Designing a nanobody against a Cytophagales response regulator

The target was a response regulator from Cytophagales, possibly a single domain of it: MDKKSVLVVDDERDICMILSAMLEKKGFDVSVAYSHETAEKIIDEIKNKSIAFIDINLPDGDGYSLATRLKKKSNDAIVYLISARETPEDSDLKQSMADGFISKPFSKKEIFEAINNEEL

The starting binder was a nanobody, numbered sequentially along its chain: QVQLQESGGGLVQPGGSLRLSCAASGRLDSDSLDSWFRQAPGKEREFVATAFVDMDEVFYADSVQGRFTVSRDNAKNTVYLQMNSLKPEDTAVYYCAIFNLSVKAGYTSYWGQGTQVTVSS

In silico complex, binder last:
Amino acid sequence: MDKKSVLVVDDERDICMILSAMLEKKGFDVSVAYSHETAEKIIDEIKNKSIAFIDINLPDGDGYSLATRLKKKSNDAIVYLISARETPEDSDLKQSMADGFISKPFSKKEIFEAINNEEL
Amino acid sequence: QVQLQESGGGLVQPGGSLRLSCAASGRLDSDSLDSWFRQAPGKEREFVATAFVDMDEVFYADSVQGRFTVSRDNAKNTVYLQMNSLKPEDTAVYYCAIFNLSVKAGYTSYWGQGTQVTVSS
Repeated sequence: MDKKSVLVVDDERDICMILSAMLEKKGFDVSVAYSHETAEKIIDEIKNKSIAFIDINLPDGDGYSLATRLKKKSNDAIVYLISARETPEDSDLKQSMADGFISKPFSKKEIFEAINNEEL
Repeated sequence: QVQLQESGGGLVQPGGSLRLSCAASGRLDSDSLDSWFRQAPGKEREFVATAFVDMDEVFYADSVQGRFTVSRDNAKNTVYLQMNSLKPEDTAVYYCAIFNLSVKAGYTSYWGQGTQVTVSS
């Protein structure tokens, strides 16, 4: 049986390393992607229920399409979009099938509260 | 602007200890992360530890968990990395970094110049 999986998609490598360390300490199995292309490959191989934090703004694509891809691959996946921009329009969020949105700047508390709320 | 100065590196035998310091000048926001990274020759930079400015919680890489401890002296605006039970595998240049996550439209990072730690018989 596998640990609960978390996918972190953000082109800021050092932030990804920090988030991975935090989540691994809480018992999650963390996968990291720094680009849209790499994230697609990881998503296509996901076999477990997963939680994902996906930056909307990636150097080679947007995170909305990744959210849709993950939800179609695993309908029970929990997907949060992350952005430094204003809250996405409701139509964009709904079309992506994401479960929620977290604004940058974010805190440790916001990340873990999102995980806990979706698991409860 | 924040400027970072590391100190305390050196040569130590296996099993020994060192304390690294990272003195910061300038303002720090409450949403900043104080981090330590290291880079051994020929390897990619790796995460060592990170903490929020208020030291609410500190997160360590598995390779250093239980051996390294982060602390902070707020009066001196200085972060410390206490390294115990050092191994040859800990040999690297150690960098302190501060990530300001409250800066809109991208985050800002500040890096020190690095301090060499060498663990050798």

All structures and effects described here were computed, and no binding was measured.

The first candidate carried T50V in the binder's CDR2, and the expectation was that binding stayed about the same. Valine resembles threonine in shape but has a methyl group in place of the hydroxyl. Both packed against target I18, although the binder's L33 lost touch with that residue. The hydroxyl apparently mattered little, and the starting design was retained.

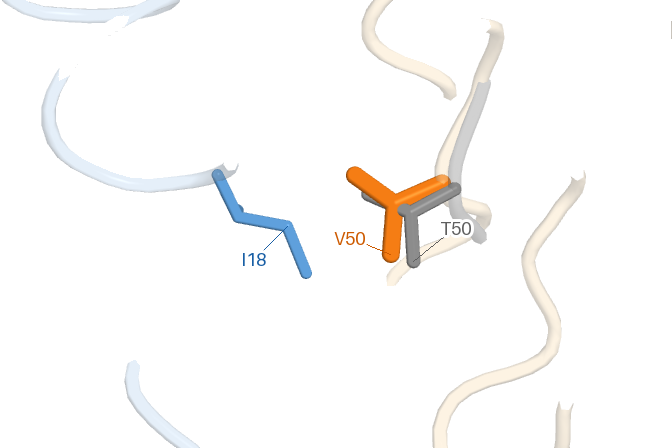
T50V is shown beside target I18, with the old binder laid onto the new pose, the old side chain gray, the new one orange and the target blue. In every panel, a dashed line is a polar contact in that particular model; the text follows the consensus of the predictions, so the two can differ.

For T50I and F52R in CDR2, together with Y107P in CDR3, the prediction was that binding went down. The original residues had rested against target I18, K108 and the E12–I15 pair, respectively, but the candidate could not be placed reliably on the target. Arginine may have been repelled by the lysine, or proline may have distorted CDR3. The effects could not be separated, and all three mutations were dropped.

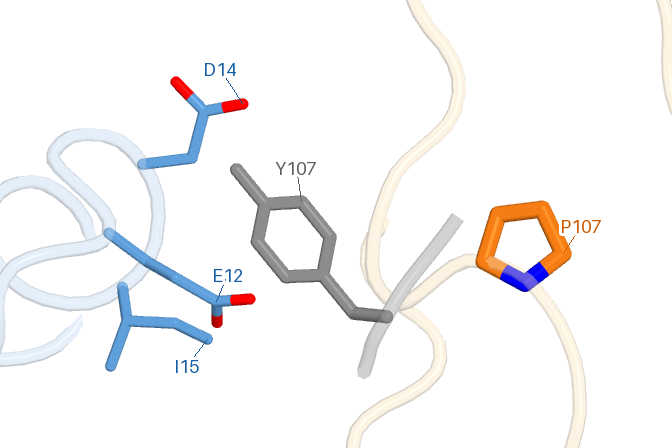
Y107P is shown with target E12, D14 and I15.

With F52Y in CDR2 and A105G in CDR3, the predicted direction of binding was upward. Tyrosine kept phenylalanine's contact with target K108, added one with target M22, and hydrogen-bonded to the target backbone at F106 and K108. Glycine grazed target A84 and R85, where alanine had made no lasting contact. The new hydroxyl offered a plausible explanation, though neither mutation was tested alone. This became the best design so far.

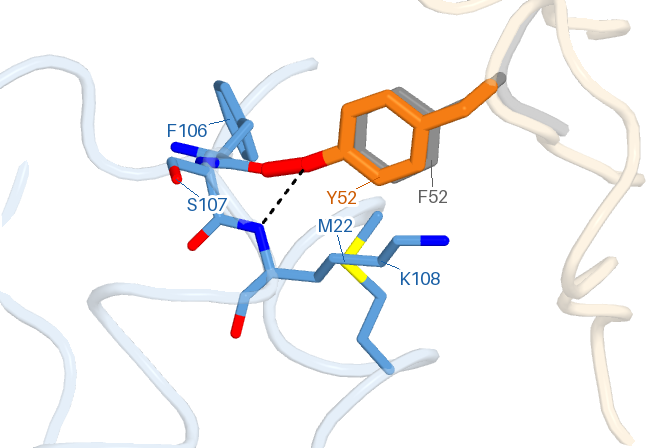
F52Y is shown with target M22, F106, S107 and K108.

E57G, in CDR2, was expected to weaken binding. Glutamate had formed a salt bridge with target K26, whereas glycine made no stable contact. The binder shifted on the target, and its Y107 lost a hydrogen bond to target E12. Removing the side chain probably took away an anchor and loosened the loop, so glutamate stayed.

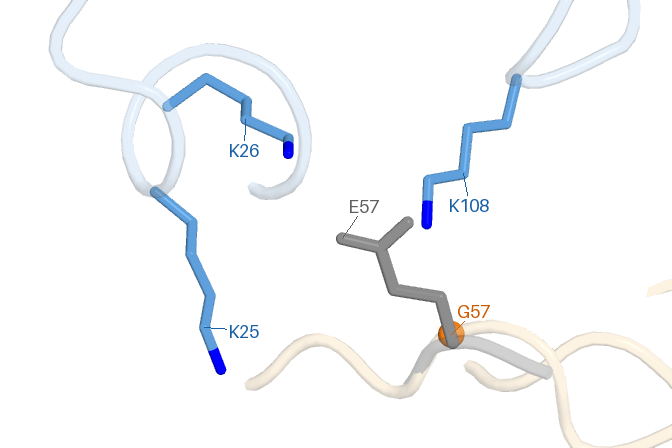
E57G is shown with target K25, K26 and K108.

The computed verdict on S35K in CDR1 and S102D in CDR3 was a steep fall in binding. The serines had only brushed target I18 and K104, respectively, and without them no dependable binding arrangement emerged. A long, charged lysine might fit poorly beside the hydrophobic I18, but the aspartate could also have been responsible. Both were discarded.

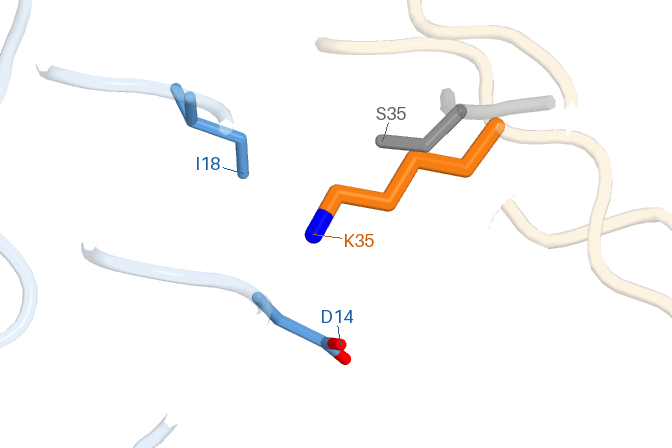
S35K is shown with target D14 and I18.

Combining F99N with the reversion G105A, both in CDR3, sent predicted binding downward. The phenylalanine had covered target D14, I15 and I18, while the smaller, polar asparagine reached only I18. Alanine gave up glycine's light contact with target A84 and R85, and the binder's Y107 lost its hydrogen bond to target E12. Reduced hydrophobic cover was a likely cost, though either mutation could have contributed. Neither was kept.

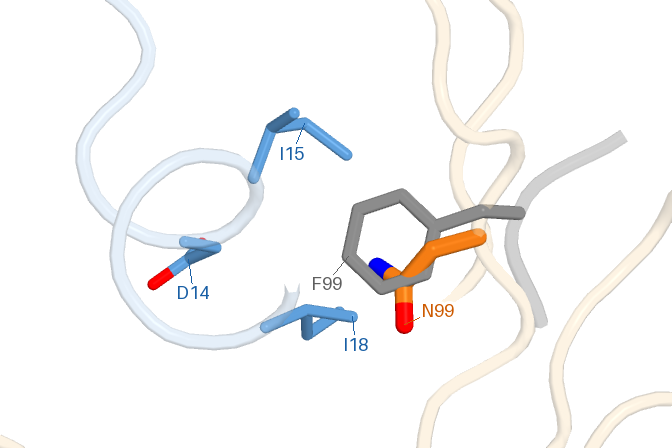
F99N is shown with target D14, I15 and I18.

L101R, in CDR3, was expected to strengthen binding. Leucine had lain against target F106, and arginine lay against target P105 instead. The binder's Y52 picked up F106, while its Y107 exchanged packing on target E12 for packing on target A84 and K104. The longer side chain seemed to let the binder settle more fully against these target loops. This candidate became the best design so far.

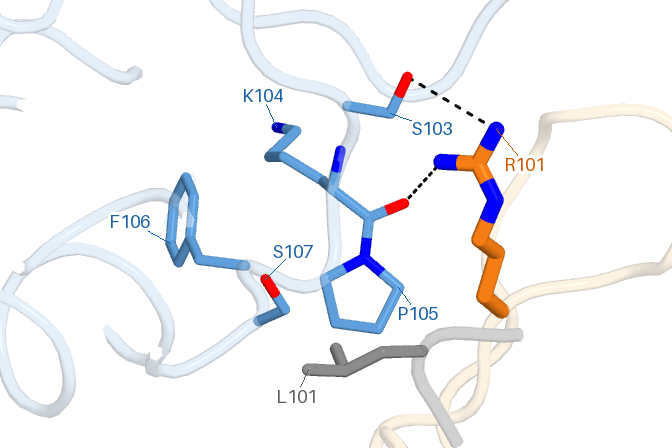
L101R is shown with target S103, K104, P105, F106 and S107.

For T108E, in the binder's CDR3, the prediction was essentially flat binding. Neither threonine nor glutamate engaged the target, although the neighboring Y107 regained its packing on target E12. With no partner in reach, the added charge presumably had little to act on. It was not adopted.

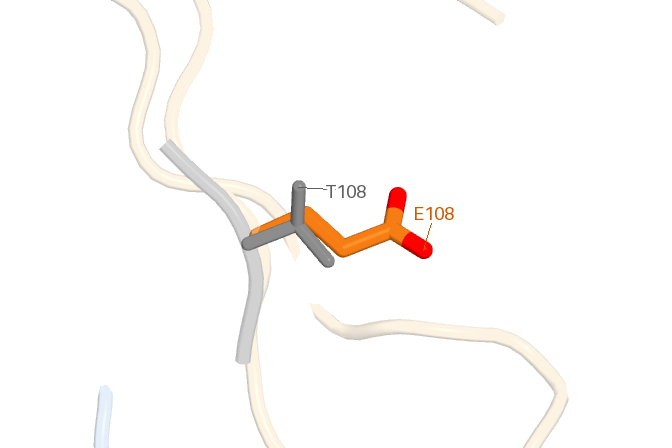
T108E is shown, with no target residue near enough to be drawn.

Under V58T, in CDR2, computed binding turned sharply downward. Both residues hydrogen-bonded to target K25 through their backbone, but the binder's T50 lost contact with target I18 and its Y52 with target F106. These changes hardly explained so large an effect. Valine's small hydrophobic side chain may have supported the shape of CDR2, and it was retained.

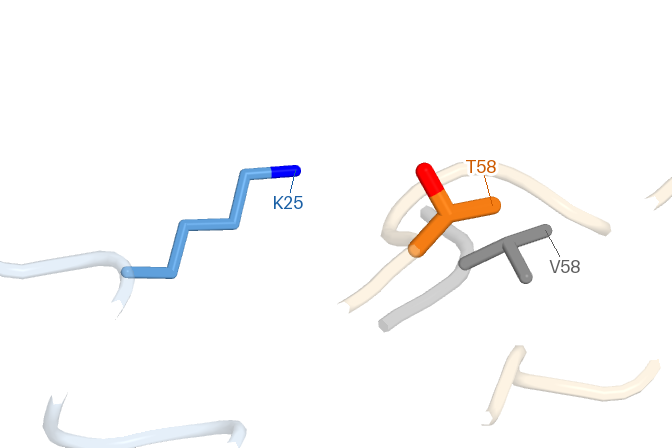
V58T is shown with target K25.

F59M in CDR2 and Y107I in CDR3 were together expected to weaken binding greatly. Methionine still touched target M22 and K25, but traded A21 for K108. Isoleucine kept target A84, K104 and P105 while losing tyrosine's contact with I15 and hydrogen bond to E12. Despite some new contacts elsewhere, the binder's L33 and Y52 both left target M22, and Y52 lost its bond to the target's K108 backbone. Poorer coverage of the target helix may have been the cost of the pair, which was set aside.

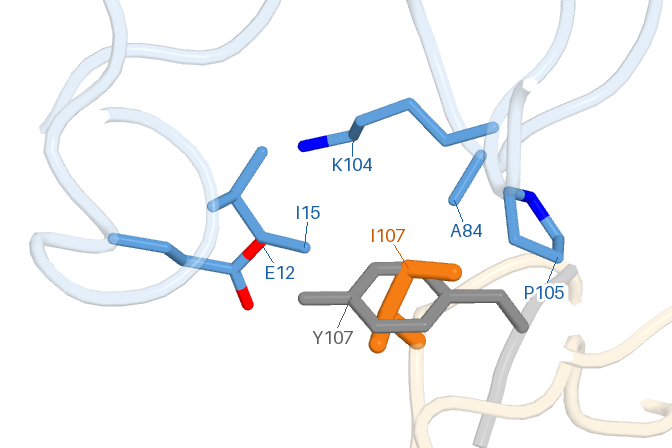
Y107I is shown with target E12, I15, A84, K104 and P105.

The forecast for E57A in CDR2 with R101Q in CDR3 was also much weaker binding. The glutamate had by then been packing against target K25 and forming a salt bridge with it, and the arginine had rested on target P105. With both shortened and neutralized, the complex had no trustworthy arrangement. Two supports had probably been removed at once, and both mutations were rejected.

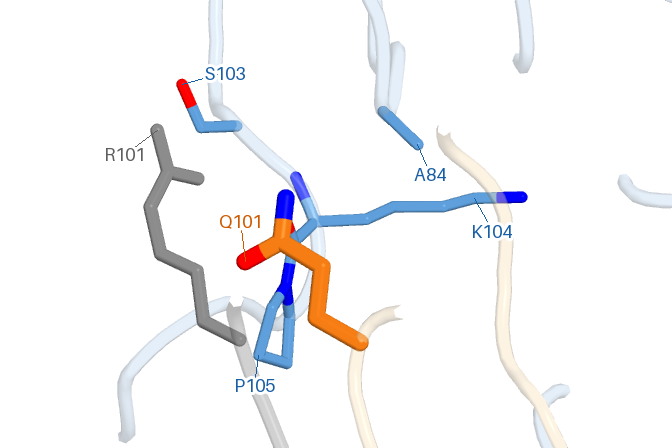
R101Q is shown with target A84, S103, K104 and P105.

Y107F, in CDR3, moved predicted binding in neither direction to any real extent. Phenylalanine preserved the packing on target I15, A84, K104 and P105. It lay against target E12 instead of hydrogen-bonding to it, and formed a backbone-to-backbone hydrogen bond with A84. The hydroxyl therefore seemed dispensable, but the best design so far was unchanged.

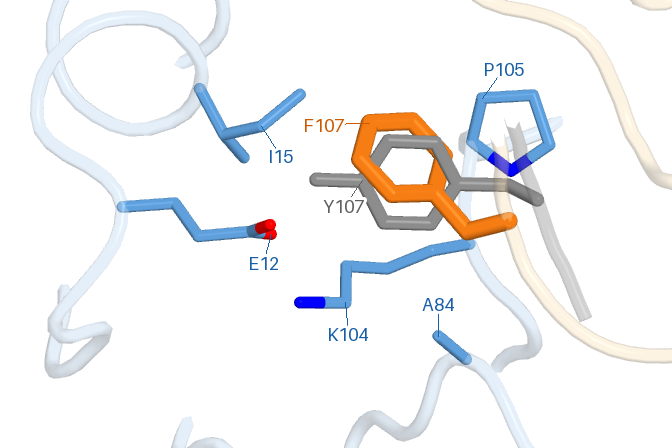
Y107F is shown with target E12, I15, A84, K104 and P105.

Y52N and E57W in CDR2, with Y107L in CDR3, were expected to strengthen binding. Asparagine surrendered all of tyrosine's contacts, but tryptophan took over the packing on target M22, S107 and K108, in place of glutamate's salt bridge to target K25. Leucine fitted against target E12, I15, A84 and K104.

Nearby, the binder's V58 switched its backbone hydrogen bond from target K25 to K108, and its F59 gained contact with K108 while its D56 lost a salt bridge there. In effect, one large ring appeared to have replaced another from a different position, although no single mutation could be credited. All three entered the best design so far.

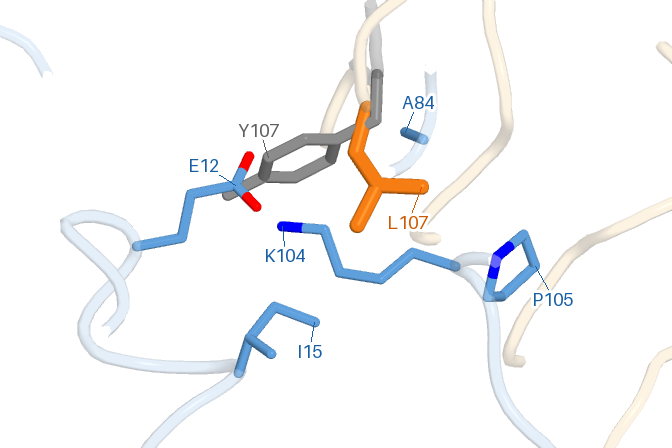
Y107L is shown with target E12, I15, A84, K104 and P105, with the old binder laid onto the new pose.

For V58F, in CDR2, the prediction was a large drop in binding. The backbone hydrogen bond to target K108 survived, but the binder's W57 lost target M22 and its F59 lost K108. Since a polar replacement had also fared badly, valine's size and hydrophobicity probably both helped to position these flanking rings. Valine stayed.

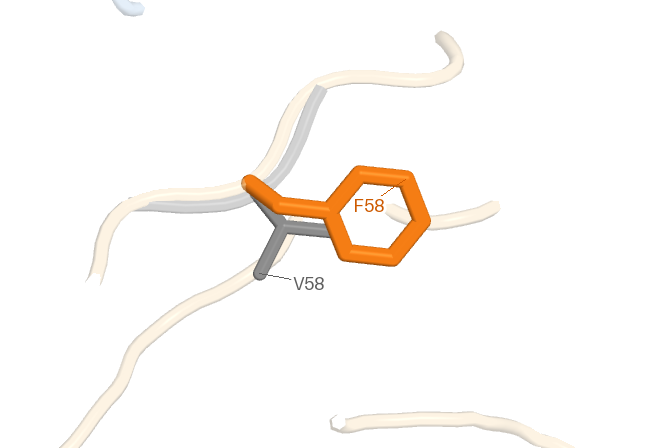
V58F is shown, with no target residue near enough to be drawn.

R101M, in CDR3, drove computed binding steeply downward. In the best design so far, arginine hydrogen-bonded to the target backbone at A84 and K104, and with methionine no convincing complex was found. Methionine is long and flexible but lacks arginine's hydrogen-bond donors, as did the original leucine. Those donors were probably important, and arginine was kept.

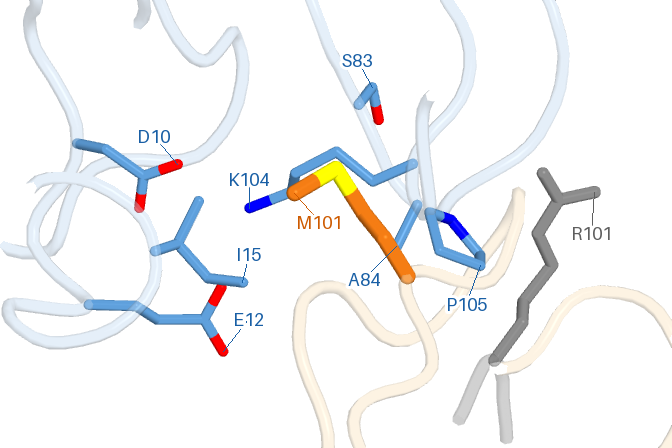
R101M is shown with target D10, E12, I15, S83, A84, K104 and P105, with the variant laid onto the earlier design's pose.

S35F in CDR1 with F59M in CDR2 was expected to weaken binding severely. The serine had just reached target I18, while F59 had spanned target A21, M22, K25 and K108. The candidate's position on the target was left unresolved. Crowding at 35 or loss of the ring at 59 could each have been responsible, and neither mutation was carried forward.

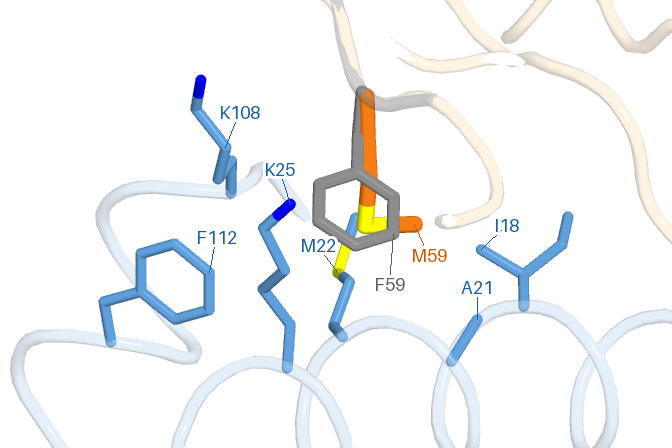
F59M is shown with target I18, A21, M22, K25, K108 and F112, with the variant laid onto the earlier design's pose.

The computed verdict on D34L, in CDR1, was that binding went up. Neither residue made lasting contact with the target. Moreover, the binder's D31 lost target P105, and its T50 and F99 lost target I18, so the contacts did not explain the gain. Leucine may have suited the nanobody's own fold better than a charged aspartate, and it was kept.

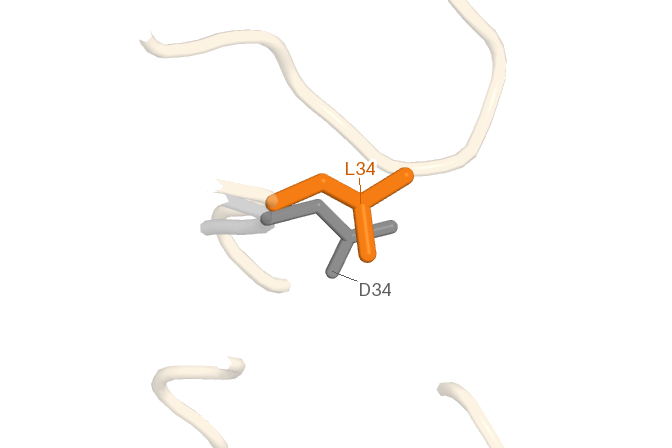
D34L is shown, with no target residue near enough to be drawn.

That candidate was the best overall. It differed from the start by D34L, F52N, E57W, L101R, A105G and Y107L, had a confidently modelled interface, and was predicted to bind far better.

Its sequence was: QVQLQESGGGLVQPGGSLRLSCAASGRLDSDSLLSWFRQAPGKEREFVATANVDMDWVFYADSVQGRFTVSRDNAKNTVYLQMNSLKPEDTAVYYCAIFNRSVKGGLTSYWGQGTQVTVSS

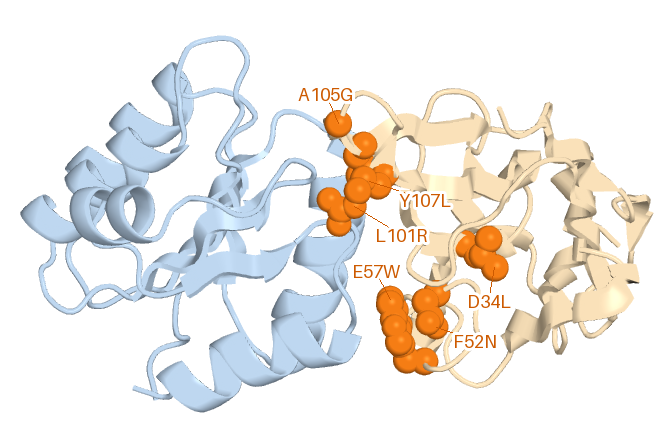
The final complex is shown with the target pale blue, the binder pale orange and the side chains that differ from the start as orange spheres.

Overall, the predictions favored aromatic cover for the target helix running from D14 to K25. Binder F37, F47, F99 and W111 covered its D14–A21 stretch, while W57 and F59 lay over target M22 and K108. At the edges, binder R45 and D62 formed salt bridges with target D14 and K25. Of these binder positions, only 57, 59 and 99 were varied. Against the target loops around A84 and K104, the predictions favored arginine at binder position 101 to bond with the backbone, and a sizable hydrophobic residue at 107 that also reached target I15. Away from direct side-chain contact, they preferred valine at 58 and leucine at 34.

The clearest mutations to avoid, on these predictions, were glycine at binder position 57, threonine or phenylalanine at 58, and methionine at 101. Large residues at 35, loss of the rings at 59 or 99, and proline or isoleucine at 107 were also disfavored, but only in combination with other mutations.